Minibinder mutations against a Pseudomonas cyclic nucleotide-binding domain-containing protein

The target was a cyclic nucleotide-binding domain-containing protein from Pseudomonas.

Target sequence: MQTIDLALLSDILPAEAFQQMSAFGALSDEFVKHVLAAGELLGLTEDEQLYHRGERADCFYVVLKGCLEVYQDTETGREVIHTACEGESVGFAAVLAMRPRLFSSVAAGECIALKIPCQALASLQELDGDQFGIFFINLSRDMSRFMGDCIQRLPAANT

Starting minibinder: SRMKIIAKFEISKGDKGKATVLVKEDSTVLLYPEVDPGALIAYLKVLGLIAEVFAELAATGKGTFKDLAKEYTKELEEKDKNISLKIKVQ

All structures and outcomes here were computed predictions, and none was confirmed by experiment.

1. L40R, in the binder's first helix, scored above the starting design. Leu40 had only grazed target Gly133, whereas Arg40 hydrogen-bonded to the backbone of target Gly129 and lay against Phe132, Gly133 and Phe136. Arginine probably suited this site because its long stem can cover aromatic rings while its tip reaches a backbone carbonyl. This variant became the reference, the best design so far and the basis for further mutation.

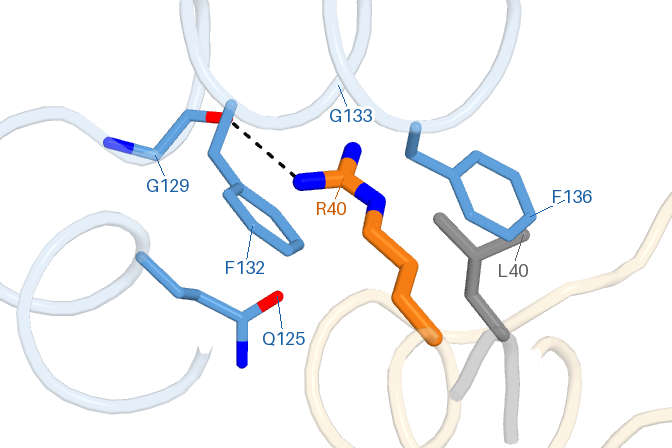
L40R is shown with the old side chain in gray, the new one in orange, and target Gln125, Gly129, Phe132, Gly133 and Phe136 in blue. In every panel, a dashed line is a polar contact in that particular model; the text follows the consensus of the predictions, so the two can differ.

2. G38T, in a binder loop, scored below the reference and was dropped. Neither residue made a lasting target contact. Binder Glu56 gained a salt bridge to target Arg99, but packing was lost at target Phe136, Ser140 and Phe146. The loop may have needed the backbone freedom of glycine.

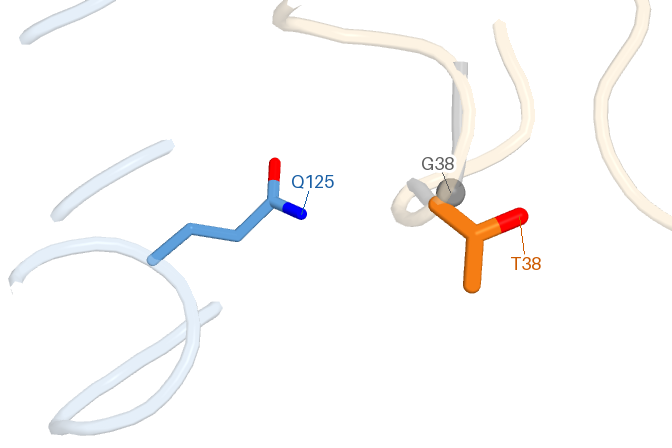
G38T is shown with target Gln125.

3. The first-helix mutation Y43F scored below the reference, which stayed unchanged. Both rings rested on target Phe136, so the contacts did not explain the cost of removing the hydroxyl.

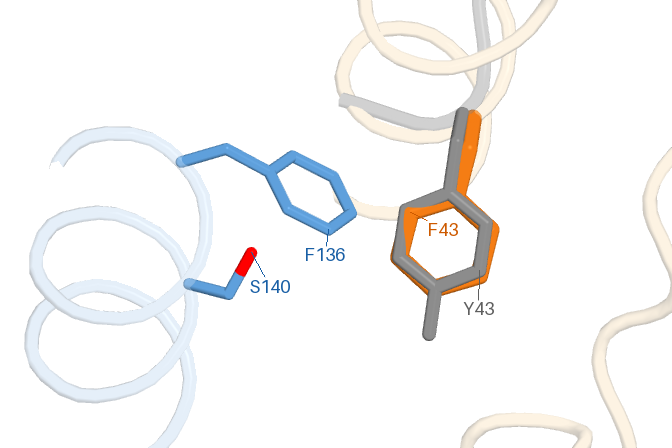
Y43F is shown with target Phe136 and Ser140.

4. K8E, D15N and Y43F together scored far above the reference. Binder positions 8 and 15, on the first and second strands, had no stable target contact before or after, and Phe43 stayed on target Phe136. Elsewhere, binder Val23, Ser27 and Val29 gained contacts with target Ile151, Gln152 and Ser144, respectively. The sheet may have settled closer to the target, but no single mutation could be credited, and Y43F alone had been unfavorable. All three were carried forward in the new reference.

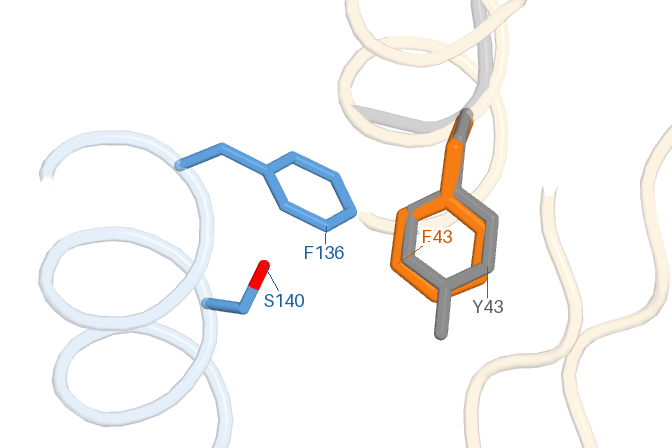
Y43F, one of this variant's three mutations, is shown with target Phe136 and Ser140.

5. With Y72F in the second helix, the design scored far below the reference. Phe72 still leaned on target Arg99 but lacked the hydroxyl for tyrosine's hydrogen bond to it. Binder Lys79 also lost its hydrogen bond to the backbone of target Met98, and binder Ala51 left target Phe146. Tyr72, which was kept, probably helped to organize this polar patch.

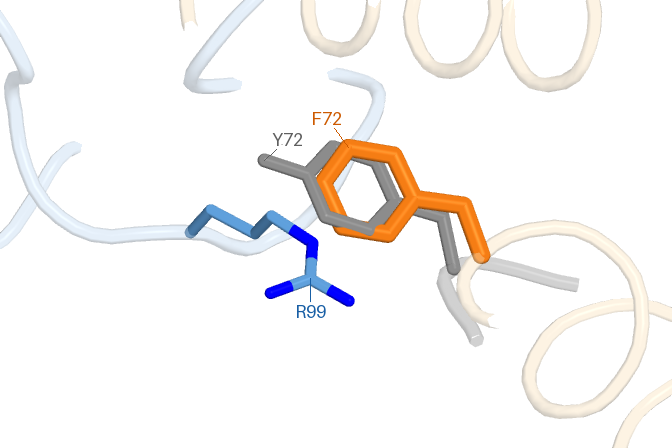
Y72F is shown with target Arg99.

6. R2K, on the first strand, scored far below the reference and was discarded. Arg2 had hydrogen-bonded to the backbone of target Ala156 and touched Ala157. Lysine kept the positive charge but held neither contact, and binder Ile41 came away from target Gln125.

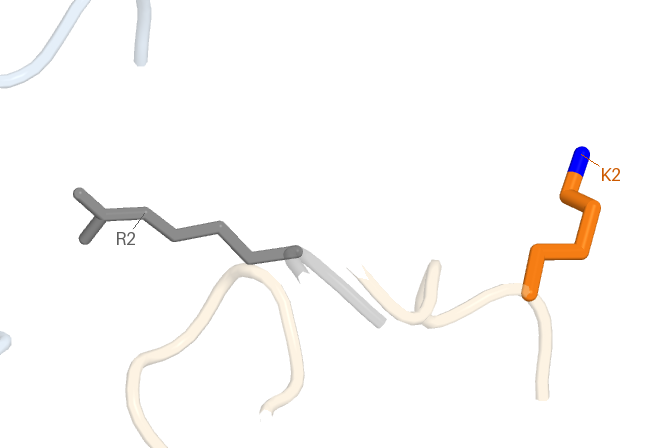
R2K is shown with the old binder laid onto the new pose and no target residue near enough to draw.

7. R2A scored about level with the reference, so Arg2 stayed. Alanine also gave up the contacts with target Ala156 and Ala157. They therefore appeared dispensable, and their loss alone could not explain the lysine result.

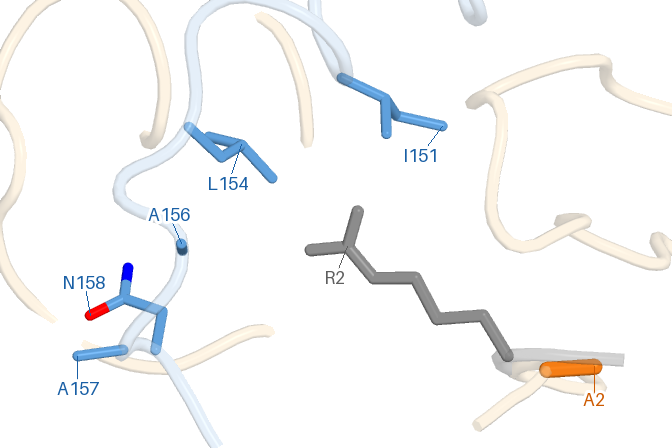
R2A is shown with target Ile151, Leu154, Ala156, Ala157 and Asn158.

8. A variant combining V29L in the third strand, R40L in the first helix and Y72E in the second scored far below the reference and was dropped. It could not be placed reliably on the target, so its contacts were unknown. In the reference, binder Val29 had touched target Ser144 and Met147, while binder Arg40 and Tyr72 had hydrogen-bonded to target Gly129 and Arg99. Three separate patches changed at once, and their shares of the loss could not be separated.

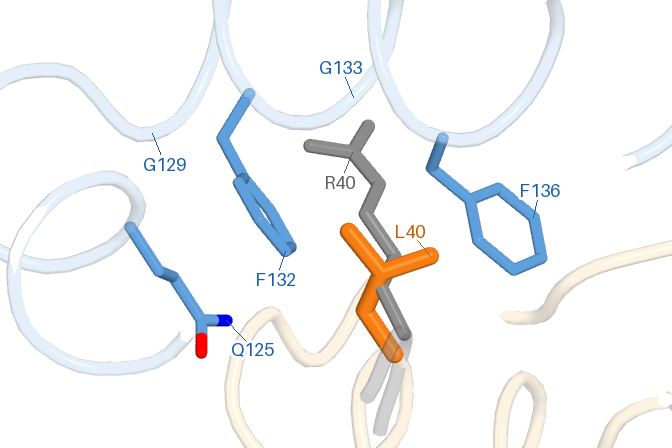
R40L is shown with target Gln125, Gly129, Phe132, Gly133 and Phe136.

9. L57F, in the first helix, scored far below the reference and was not kept. Both side chains touched target Leu154. Binder Glu52 gained a contact with target Arg99, but binder Leu47 and Ala51 lost theirs with target Met147 and Phe146, respectively. The larger ring may have nudged the helix out of its close fit.

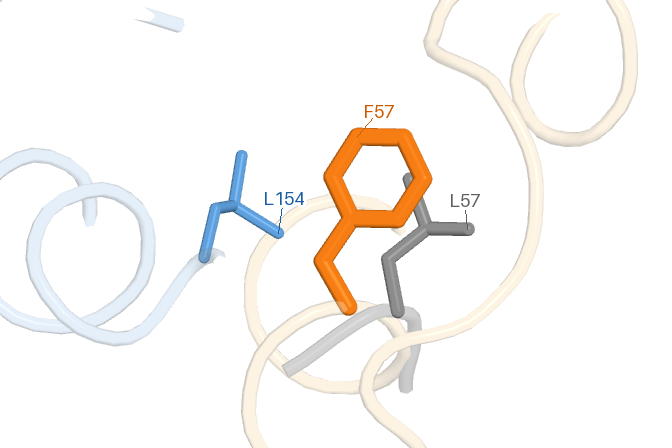
L57F is shown with target Leu154.

10. The R40V variant scored far below the reference, leaving Arg40 in place. Valine had no stable target contact, giving up the hydrogen bond to target Gly129 and the packing against Phe132, Gly133 and Phe136. It was presumably too short to reach, and its side chain cannot donate a hydrogen bond. The sheet's contacts with target Ile151, Gln152 and Ser144 gained in variant 4 also disappeared.

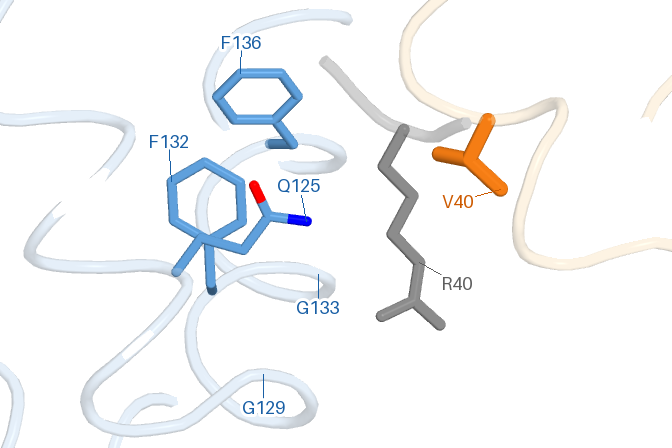
R40V is shown with target Gln125, Gly129, Phe132, Gly133 and Phe136.

11. R40V and L44M in the first helix, joined by K79R in the second, scored far below the reference and were set aside. Val40 only brushed target Gln125. Met44 kept target Leu96 and Phe136 but exchanged Phe92 for Phe132, and Arg79 reproduced lysine's contacts with target Met98. The same sheet contacts vanished as with R40V alone, so losing Arg40 may have been enough to explain the result.

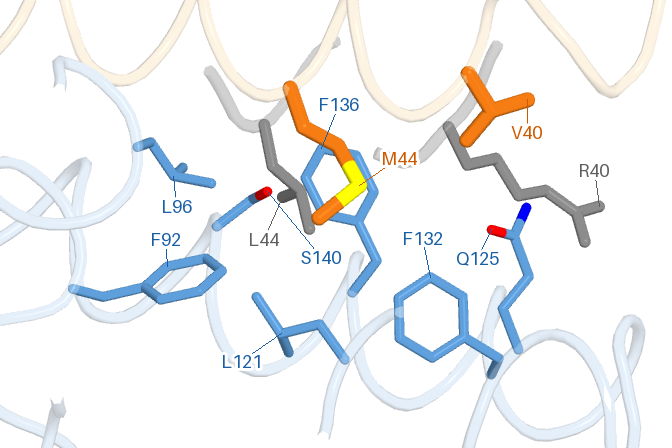
L44M and R40V are shown with target residues including Phe92, Leu96, Gln125, Phe132 and Phe136.

12. With V23I, F54Q and E75W, the design scored far below the reference, and none was retained. Ile23, on the second strand, still touched target Ile151. Gln54, in the first helix, kept Ile151 but lost target Met147, placing a polar amide at a nonpolar site. Trp75, in the second helix, traded a salt bridge with target Arg99 for packing against it and a hydrogen bond to the backbone of target Met98. Binder Tyr72 and Lys79 also lost their hydrogen bonds to the target. Either disturbed patch could have contributed.

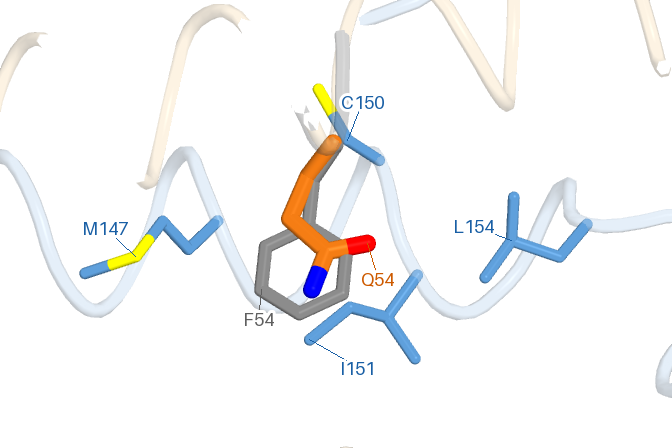
F54Q is shown with target Met147, Cys150, Ile151 and Leu154.

13. R40F scored far below the reference and was discarded. Phe40 only skimmed target Gly133, Phe136 and Ile137 and made no hydrogen bond. Binder Ile41 picked up target Phe136, but the sheet contacts gained in variant 4 were again lost. Leucine, valine and phenylalanine had all fared worse than arginine, suggesting that this site rewarded reach and a polar tip more than nonpolar bulk.

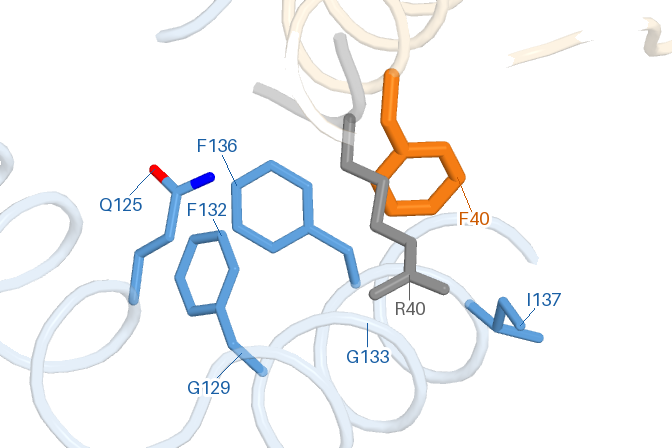
R40F is shown with target Gln125, Gly129, Phe132, Gly133, Phe136 and Ile137.

14. On the second strand, V21T scored about the same as the reference and was not adopted. Valine and the similarly shaped threonine both made only glancing contact with target Met147, which probably explained why a hydroxyl mattered so little.

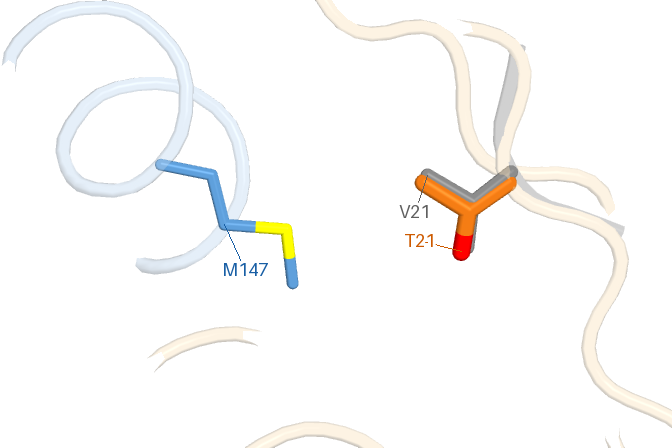
V21T is shown with target Met147.

15. The loop mutation E25V scored far below the reference, so Glu25 remained. Glutamate had lightly touched target Ala157 and Thr159, while valine held no lasting contact. Nearby, binder Val23 and Ser27 both lost target Ile151, and Ser27 also lost target Gln152. The branched, nonpolar side chain may have altered the turn that positioned these strands.

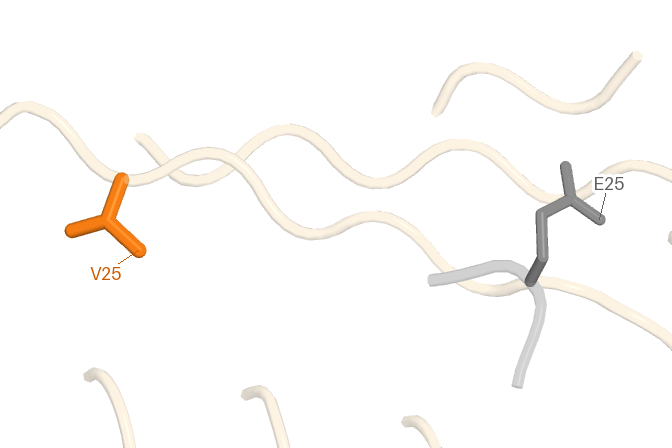
E25V is shown with the old binder superimposed on the new pose and no target residue close enough to draw.

16. A55I, in the first helix, scored far below the reference and was dropped. Ile55 kept alanine's contacts with target Phe103 and Phe146 and added Leu102, but binder Ala51 lost Phe146. The extra bulk probably propped the helix away from the target, outweighing the added contact.

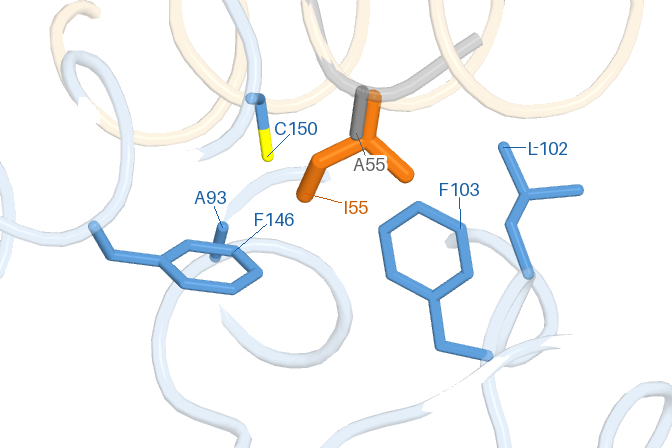
A55I is shown with target Ala93, Leu102, Phe103, Phe146 and Cys150.

17. Together, L31M, F54L and L76Y scored far below the reference and were not kept. Met31, on the third strand, lost leucine's contact with target Ser140. Leu54, in the first helix, retained target Met147 and Ile151, and Tyr76, in the second, added target Ala97 to its contact with Met98. Binder Ser27, Val29 and Val35 parted from target Ile151, Ser144 and Phe136, respectively. Looser sheet packing was a plausible cause, though it could not be assigned to one mutation.

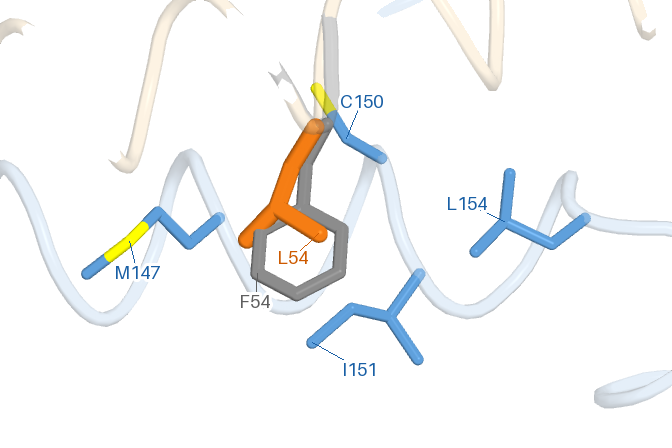
F54L is shown with target Met147, Cys150, Ile151 and Leu154.

The best design overall was variant 4, which carried K8E, D15N, L40R and Y43F. It scored far above the starting design, and its interface was predicted with confidence.

Final sequence: SRMKIIAEFEISKGNKGKATVLVKEDSTVLLYPEVDPGARIAFLKVLGLIAEVFAELAATGKGTFKDLAKEYTKELEEKDKNISLKIKVQ

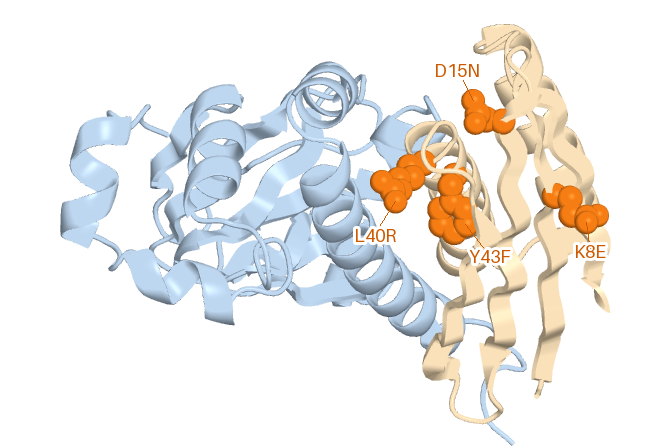
The final complex is shown with the target in pale blue, the binder in pale orange and the side chains that differ from the start as orange spheres.

Against this target, the predictions favored a closely fitted, largely nonpolar helix face. Binder Ile41, Phe43 and Leu44 covered the region around target Phe92, Leu96, Phe132 and Phe136, while binder Leu47, Phe54 and Leu57 followed target Met143, Met147, Ile151 and Leu154. Small alanines at binder positions 51 and 55 sat against target Phe146. Alongside, the binder's Val23, Ser27, Val29, Leu31 and Val35 laid the sheet against the target, and many low-scoring variants lost part of that packing.

The predictions also favored two polar anchors. One was binder Arg40, reaching the backbone of target Gly129. The other surrounded target Arg99 with the binder's hydrogen-bonding Tyr72 and acidic Glu56 and Glu75, while binder Leu76 and Lys79 held target Met98. They disfavored nonpolar residues at binder position 40, removal of the Tyr72 hydroxyl, added bulk at positions 55 and 57, branched replacements for loop residues Glu25 and Gly38, and lysine at position 2, where alanine was tolerated.